# Fitting an antibody to 4a-hydroxytetrahydrobiopterin dehydratase

A site that mixes loops and strands poses a double chemical problem: a binder must shield nonpolar side chains from water while satisfying any polar groups it buries. Here that site belonged to 4a-hydroxytetrahydrobiopterin dehydratase from Candidatus Adlerbacteria, and the binder was an antibody Fv. Every structure and binding effect described was computed rather than measured.

Target sequence: MSRMGLFYIGWTTDIGGQKICRIFEFNNFVEAVRFVNEIATITEEAWHHPDVHIFYNKVVLDLTTHDVSGVSEKDYILAGKIDEISK

Starting antibody: VH: QVQLQHSGGGLEQPGGSLRISCAASGFTSSYYLGSWVRQAPGKGLQWVSTISGSGSSTHYADSVRGRFTVSRDTSKNMVYLQMNSLRVEDTALYYCVKLEALREFWGQGTLVTVSS VL: DIQMTQSPATLSVSPGETVTLSCRASQSISDDLAWYRHKAGQAPMILVSGASNRASGAPARFSGSGYGTEFTLTITSLQSEDFAVYYCLQSRSYQSTFGQGTKVEVK

Computed backbone of the complex, before any changes:
Amino acid sequence: MSRMGLFYIGWTTDIGGQKICRIFEFNNFVEAVRFVNEIATITEEAWHHPDVHIFYNKVVLDLTTHDVSGVSEKDYILAGKIDEISK
Amino acid sequence: QVQLQHSGGGLEQPGGSLRISCAASGFTSSYYLGSWVRQAPGKGLQWVSTISGSGSSTHYADSVRGRFTVSRDTSKNMVYLQMNSLRVEDTALYYCVKLEALREFWGQGTLVTVSS
Amino acid sequence: DIQMTQSPATLSVSPGETVTLSCRASQSISDDLAWYRHKAGQAPMILVSGASNRASGAPARFSGSGYGTEFTLTITSLQSEDFAVYYCLQSRSYQSTFGQGTKVEVK
């Protein structure tokens, strides 16, 4: 679990327990896009995809499992792989 | 630019209630985290409460658990602290703190005074 | 509860000096420690997170070190804005605890 000052910066659950979310920050736009491209490879292999939001040098990822209308083990497994890519 | 505006402070009697709020503007993402930190006169900083960006996870210092409730309104970019069963010891300058893009932003604080 | 103890309580120094502030946790907090500077009349400012990672916007003269229970903040070449109160913060669990503060004042 990741911490920054007063805050957890790891994966957090939304209000209804319907998804887990995390924000990632990079040095610049090129590195943010590179991260998204790396994620694309593992998410296609897993056939399980996050919602991806890019705000210049920041990437926000949302993970959920639609066919169970919430968060499943697939989401946590993919979150772990994404965390390894971000290091 | 991210800005945090406080409102709702003031004077209350012990046992009373007060709601303080913090309006955020200028942030670039729909995901954010909020926290309350207070400083009593002549004392150091004390963490009070934290709410996750989704609002489903809330945490409280032992000294306020059961009396204070942190909440948020994402449509208005607001974070609230409902303070019930107030005690003289709750007298403090209350800071709203927000994490945006992995950077902490602090408001200037609102004063809450609890006295008879 | 994890208790955070800062030392010294007060430090009297001159501008340009290098100082080291200490923070001790009552139990291991790994590297889940942050440092803040609080100048009178202003909101606190985070300087360091993760024990040793200088926060965005914090001046380069601030550096943190430590792991487990013993942590330090070093300020090289003190500037006028550095005469303030400094707090360490542990956040090992979902509970956060500030130390009682170290006041750095002009000699």

Residues are numbered sequentially along each chain. Antibody residues are labelled heavy or light, and the others belong to the target. Each mutant was compared with the parent sequence, meaning the best design up to that point.

## Mutant 1

Heavy S56N in CDR-H2 was combined with heavy V97K and A101W in CDR-H3. The starting antibody had no reliable binding geometry, so the old residues had no known partners. This mutant was a poorer predicted binder. It too could not be placed reliably, leaving no contacts to explain the decline.

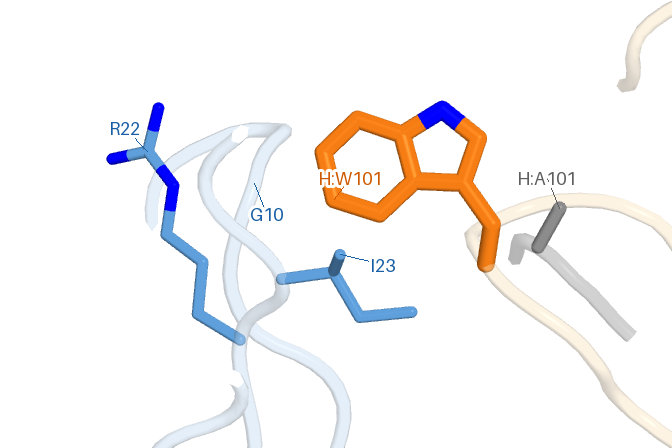
Heavy A101W near target G10, R22 and I23, with the old binder overlaid on the new pose; close-ups show old side chains in gray, new ones in orange and target residues in blue. Only one of the repeated predictions is pictured each time, with dashes for its possible hydrogen bonds; the text follows the consensus of the predictions, so the two can differ.

## Mutant 2

Heavy Y31F removed a hydroxyl from CDR-H1, and light S91W put a large ring in CDR-L3. Neither old residue had assignable contacts. The pair gave a poorer predicted binder, again without a dependable pose, and neither mutation could be singled out.

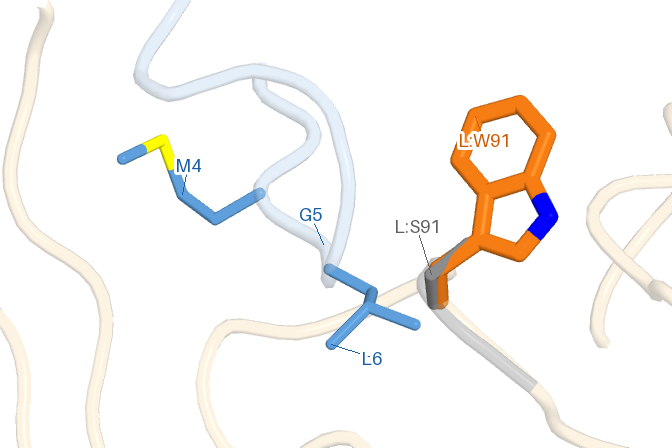
Light S91W near target M4, G5 and L6, with the old binder overlaid on the new pose.

## Mutant 3

Heavy L33G in CDR-H1 accompanied heavy S54N in CDR-H2, both at positions with no established partners. The mutant was a better predicted binder and became the parent sequence. A defined interface emerged, with heavy G33 grazing F7 and heavy N54 resting against I15. Removing the leucine may have made room for the target's N-terminal loop, although neither mutation was tested alone.

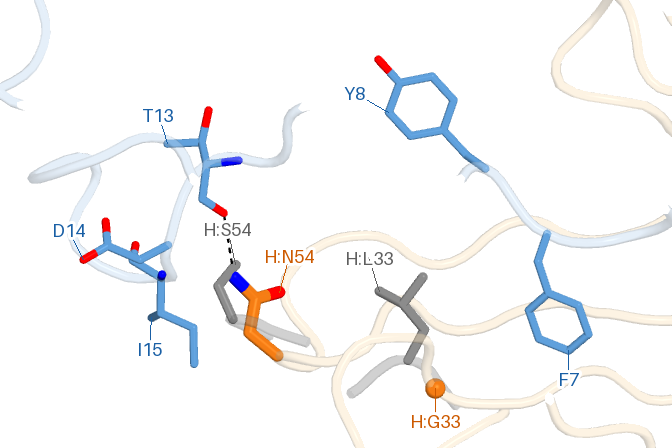
Heavy S54N and L33G with target F7, Y8, T13, D14 and I15.

## Mutant 4

Heavy L99F enlarged a CDR-H3 side chain that lay against M4 and F7. The result was a comparable predicted binder, and leucine stayed. The ring additionally reached I9, but heavy S35 lost its packing against F7, and light S49 its hydrogen bond to the G5 backbone. Gains and losses apparently cancelled.

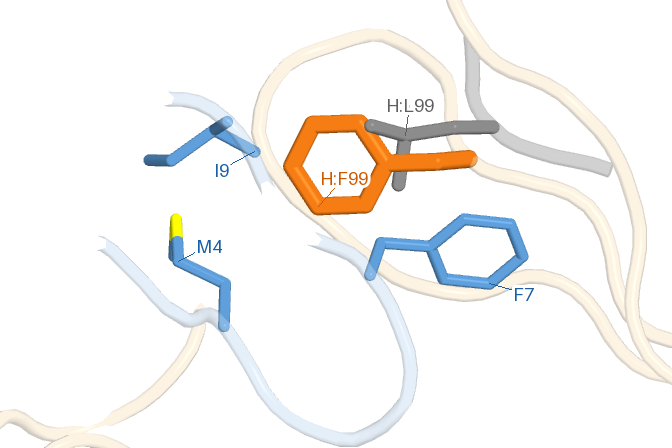
Heavy L99F with target M4, F7 and I9.

## Mutant 5

Heavy L102G was paired with light D32T. The CDR-H3 leucine had brushed M4, I9 and E25, and the CDR-L1 aspartate had grazed M1 and R3. A much poorer predicted binder resulted, with no reliable placement. Glycine may have loosened the loop, or losing the negative charge near R3 may have mattered.

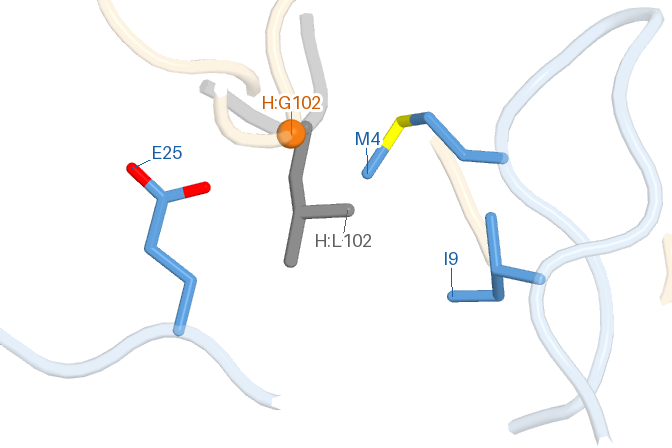
Heavy L102G overlaid on the parent's pose, near target M4, I9 and E25.

## Mutant 6

Heavy L102M came with light S49W and S91Q. Heavy L102 made only glancing contacts, whereas light S49, in the framework, lay against M4, and light S91, in CDR-L3, against R3. Both serines hydrogen-bonded to the G5 backbone, and light S91 also bonded to R3 through its own backbone.

The combination was a poorer predicted binder. The methionine packed against M4, I9 and I23, the tryptophan against M4 and I9, and the glutamine kept its predecessor's bonds. However, the bond from light 49 to G5 disappeared, as did the contact of heavy S35 with F7. Extra nonpolar surface seemingly could not offset a disturbed fit around the target's loop.

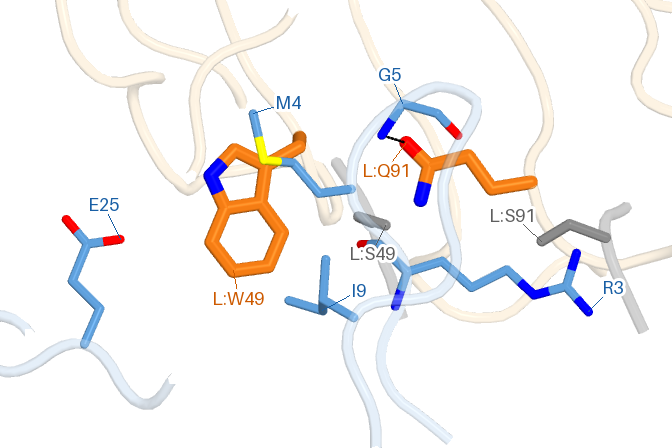
Light S91Q and S49W with target R3, M4, G5, I9 and E25.

## Mutant 7

Heavy T28F and Y32L altered CDR-H1, where the threonine hydrogen-bonded to K58 and the tyrosine covered I9 and I23. This was a far poorer predicted binder, lacking a credible pose. Leucine may have been unable to span both isoleucines as the flat ring did, though the added bulk at heavy 28 could also have contributed.

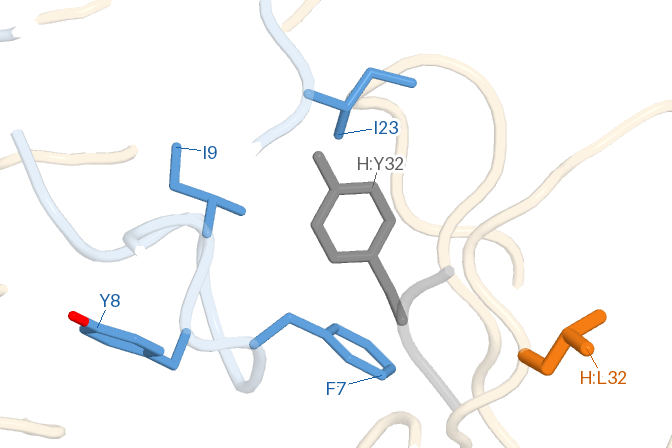
Heavy Y32L overlaid on the parent's pose, near target F7, Y8, I9 and I23.

## Mutant 8

Heavy S35P replaced a CDR-H1 serine nestled against L6 and F7, while light D32S removed the charge beside M1 and R3. Together they made a much poorer predicted binder, whose position became uncertain. Proline restricts the backbone and cannot donate a hydrogen bond, so it may have distorted the surface holding L6 and F7, but its effect was not isolated.

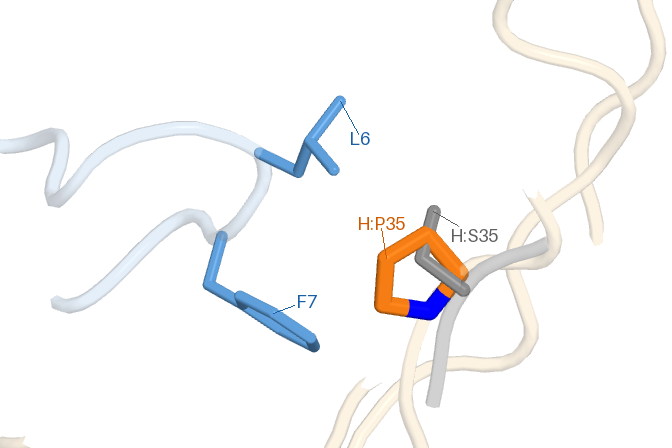
Heavy S35P overlaid on the parent's pose, near target L6 and F7.

## Mutant 9

Heavy S35G, light D32R and light S49G changed the neighbours of L6 and F7, of M1 and R3, and of M4 and G5, respectively. The mutant was a far poorer predicted binder, and no dependable geometry remained. The glycines removed snugly placed side chains and the arginine brought positive charge near R3; any of these could have destabilized the complex.

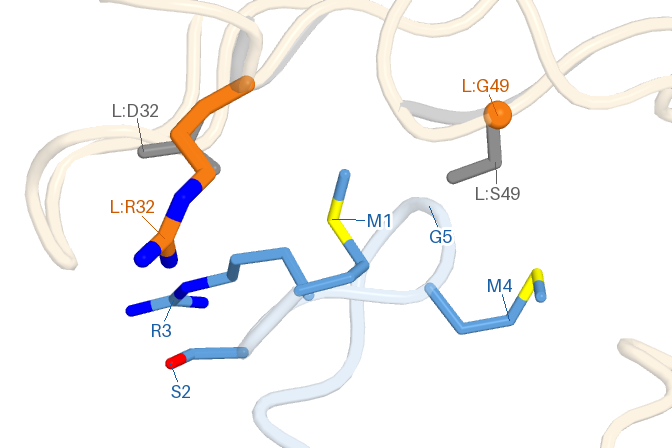
Light D32R and S49G overlaid on the parent's pose, beside target M1 through G5.

## Mutant 10

Heavy T50W enlarged a CDR-H2 residue that only skimmed L6. It yielded a poorer predicted binder. The indole packed against F7, but heavy S35 lost that partner and light S49 lost its bond to G5. The large ring probably displaced the loop it touched.

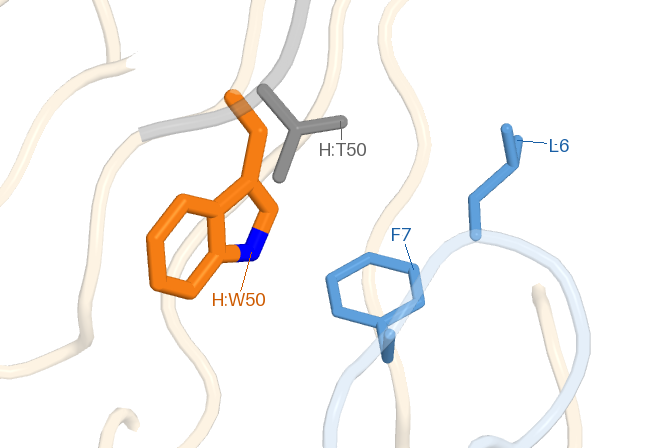
Heavy T50W with target L6 and F7.

## Mutant 11

Heavy Y32D replaced the ring over I9 and I23, and light S49T added a methyl group beside M4 and G5. This proved a much poorer predicted binder, with an unresolved pose. A carboxylate is costly to bury against isoleucines, making it a plausible cause, although threonine might also have crowded the loop.

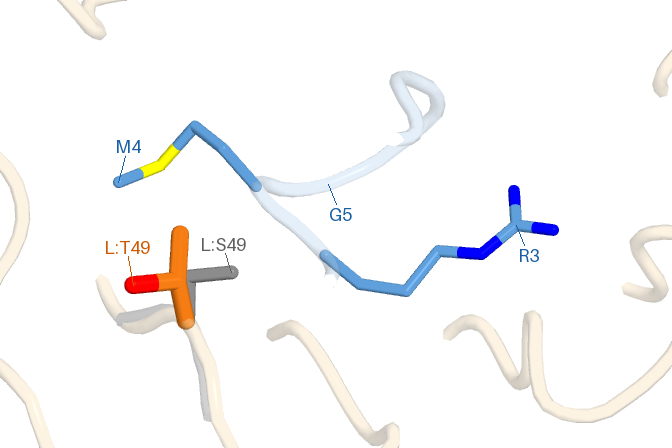
Light S49T overlaid on the parent's pose, near target R3, M4 and G5.

## Mutant 12

Heavy T28E replaced the threonine that hydrogen-bonded to K58. The mutant, a better predicted binder, became the parent sequence. The glutamate itself made no persistent contact. Instead, heavy T74 met I15 and heavy A101 met K58, while light S49 lost its bond to G5. The benefit may have come from a shift in the pose, but the contacts gave no direct explanation.

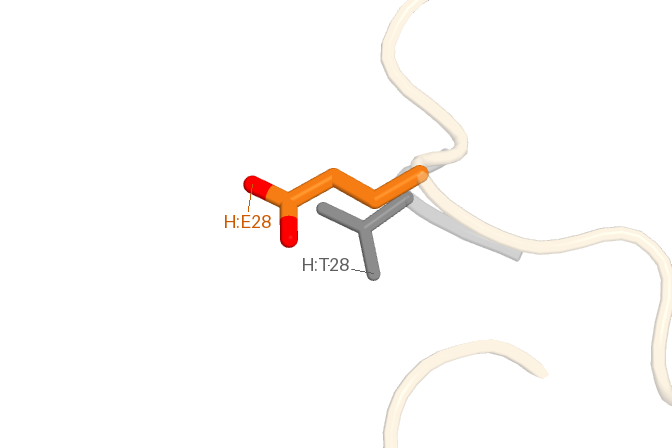
Heavy T28E with the old binder overlaid on the new pose and no target residue close enough to draw.

## Mutant 13

Heavy G34L and K98R enlarged residues that grazed F7, while light Y94S shortened one with no lasting target contact. The outcome was a far poorer predicted binder that could not be confidently positioned. Crowding near F7 or altered packing within the antibody was possible, but the causes could not be separated.

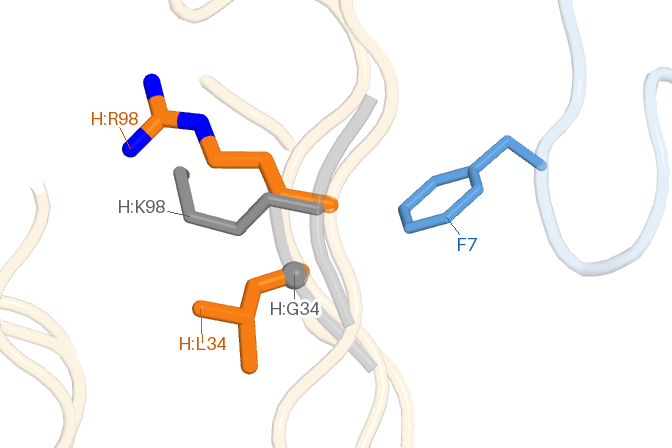
Heavy G34L and K98R overlaid on the parent's pose, near target F7.

## Mutant 14

Heavy A101L extended a CDR-H3 side chain that rested on K58. This gave a better predicted binder and was carried forward. Leucine kept that contact, heavy L102 settled against M4, and heavy Y31 gained a hydrogen bond to D62. Lysine's long hydrocarbon stem is a useful packing surface, which leucine probably covered more fully than alanine.

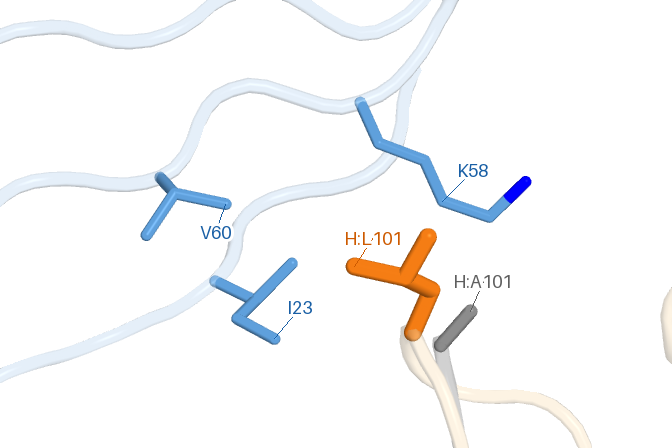
Heavy A101L with target I23, K58 and V60.

## Mutant 15

Heavy E28T, S29H and Y31F remodelled CDR-H1. The glutamate and serine had no steady partners, whereas the tyrosine lay across C21, I23 and V60 and hydrogen-bonded to D62. The resulting better predicted binder became the parent sequence.

The restored heavy T28 packed against F55, as did heavy L101, and heavy H29 reached I23. Heavy F31 kept the nonpolar contacts without the D62 bond, and heavy N54 lost a bond to the T13 backbone. Broader coverage of the strands seemingly outweighed those polar losses, though credit belonged to the group.

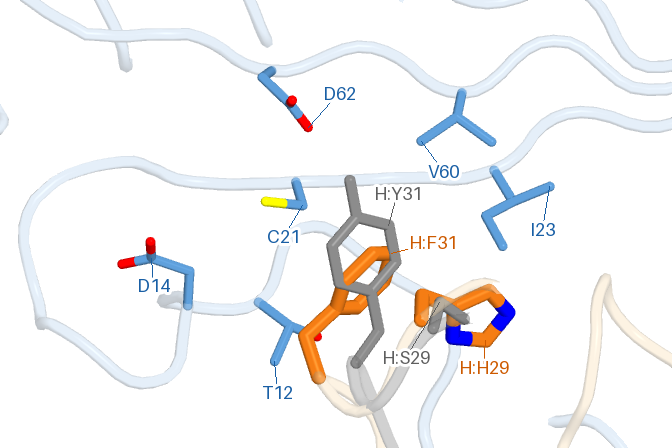
Heavy Y31F and S29H with target T12, D14, C21, I23, V60 and D62.

## Mutant 16

Heavy G34N added a polar side chain where glycine had brushed F7. The mutant was about as good a predicted binder as its parent and was not kept. Asparagine also only brushed F7. Heavy F31 gained T12 and R22, and heavy H29 moved from I23 to F55, but heavy T28 lost F55 and heavy E104 its bond to the L6 backbone. These exchanges appeared to balance.

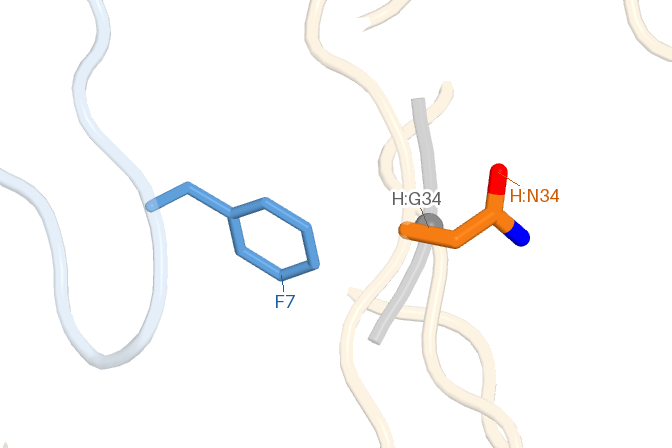
Heavy G34N with target F7.

## Mutant 17

Heavy S35G removed the side chain against L6 and F7, and light S56T altered a CDR-L2 residue skirting E25 and K58. This was a much poorer predicted binder. Threonine gained a hydrogen bond to E25, heavy N54 regained its bond to T13, and heavy H29 traded I23 for F55 and V60. Yet the glycine merely grazed F7, and heavy V37 lost L6. A loosened hold on L6 and F7 was the likelier cause, consistent with the other heavy 35 mutants.

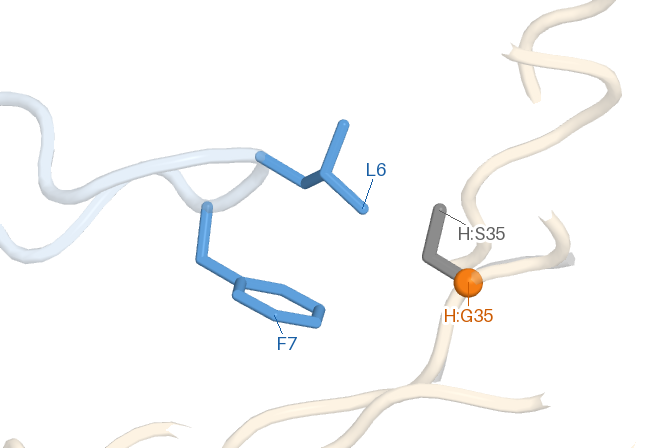
Heavy S35G with target L6 and F7.

## Mutant 18

Light G50D introduced a charge in CDR-L2 where glycine had skimmed M1. It was neither a better nor a poorer predicted binder, and the parent was retained. Aspartate only grazed M1, S2 and R3, perhaps remaining too exposed to help. New packing of heavy F31 against T12, and of heavy L99 and light I46 against M4, brought no clear advantage.

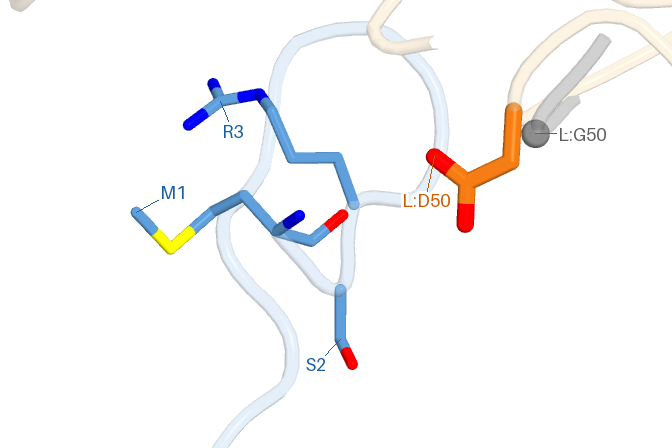
Light G50D with target M1, S2 and R3.

## What the target wanted

Mutant 15 was the best design overall, a far better predicted binder than the start, with a confidently modelled interface. It carried heavy S29H, Y31F, L33G, S54N and A101L.

Final antibody: VH: QVQLQHSGGGLEQPGGSLRISCAASGFTHSFYGGSWVRQAPGKGLQWVSTISGNGSSTHYADSVRGRFTVSRDTSKNMVYLQMNSLRVEDTALYYCVKLELLREFWGQGTLVTVSS VL: DIQMTQSPATLSVSPGETVTLSCRASQSISDDLAWYRHKAGQAPMILVSGASNRASGAPARFSGSGYGTEFTLTITSLQSEDFAVYYCLQSRSYQSTFGQGTKVEVK

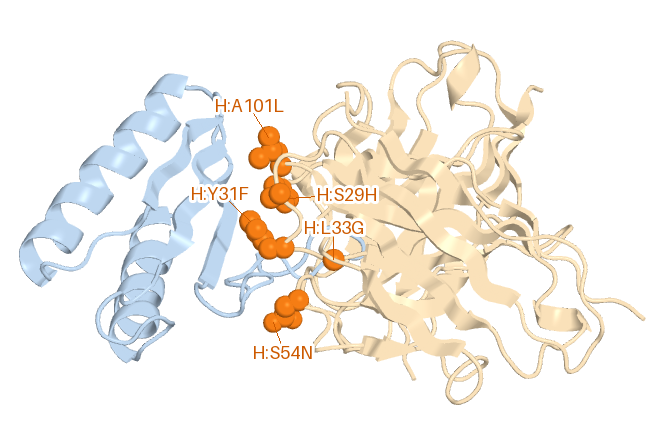
The final complex, with the target pale blue, the binder pale orange and side chains differing from the start as orange spheres.

The predictions favored a close-fitting, largely nonpolar cleft between the chains for the target's N-terminal loop. Heavy S35, V37, W47, V97 and W106 and light L89 surrounded L6, while heavy S35, V97 and L99 met F7. Polar groups secured the loop, with heavy E104 bonding to the L6 backbone and light S91 to R3 and the G5 backbone. Light D32 lay against R3, and the small light S49 against M4.

Beyond the cleft, the predictions favored aromatic rings at heavy 31 and 32, covering I9, C21, I23 and V60, and leucines at heavy 101 and 102, meeting F55 and K58, and I9 and I23, respectively. Heavy T28 and H29 extended this patch, and heavy N54 and T74 met I15.

The predictions disfavored tryptophan at heavy 50 and every combination that replaced heavy Y32, S35 or L102, or light D32 or S49, although those positions were never tested singly. They gave reason to avoid buying peripheral hydrogen bonds or extra bulk at the expense of the fit around L6 and F7.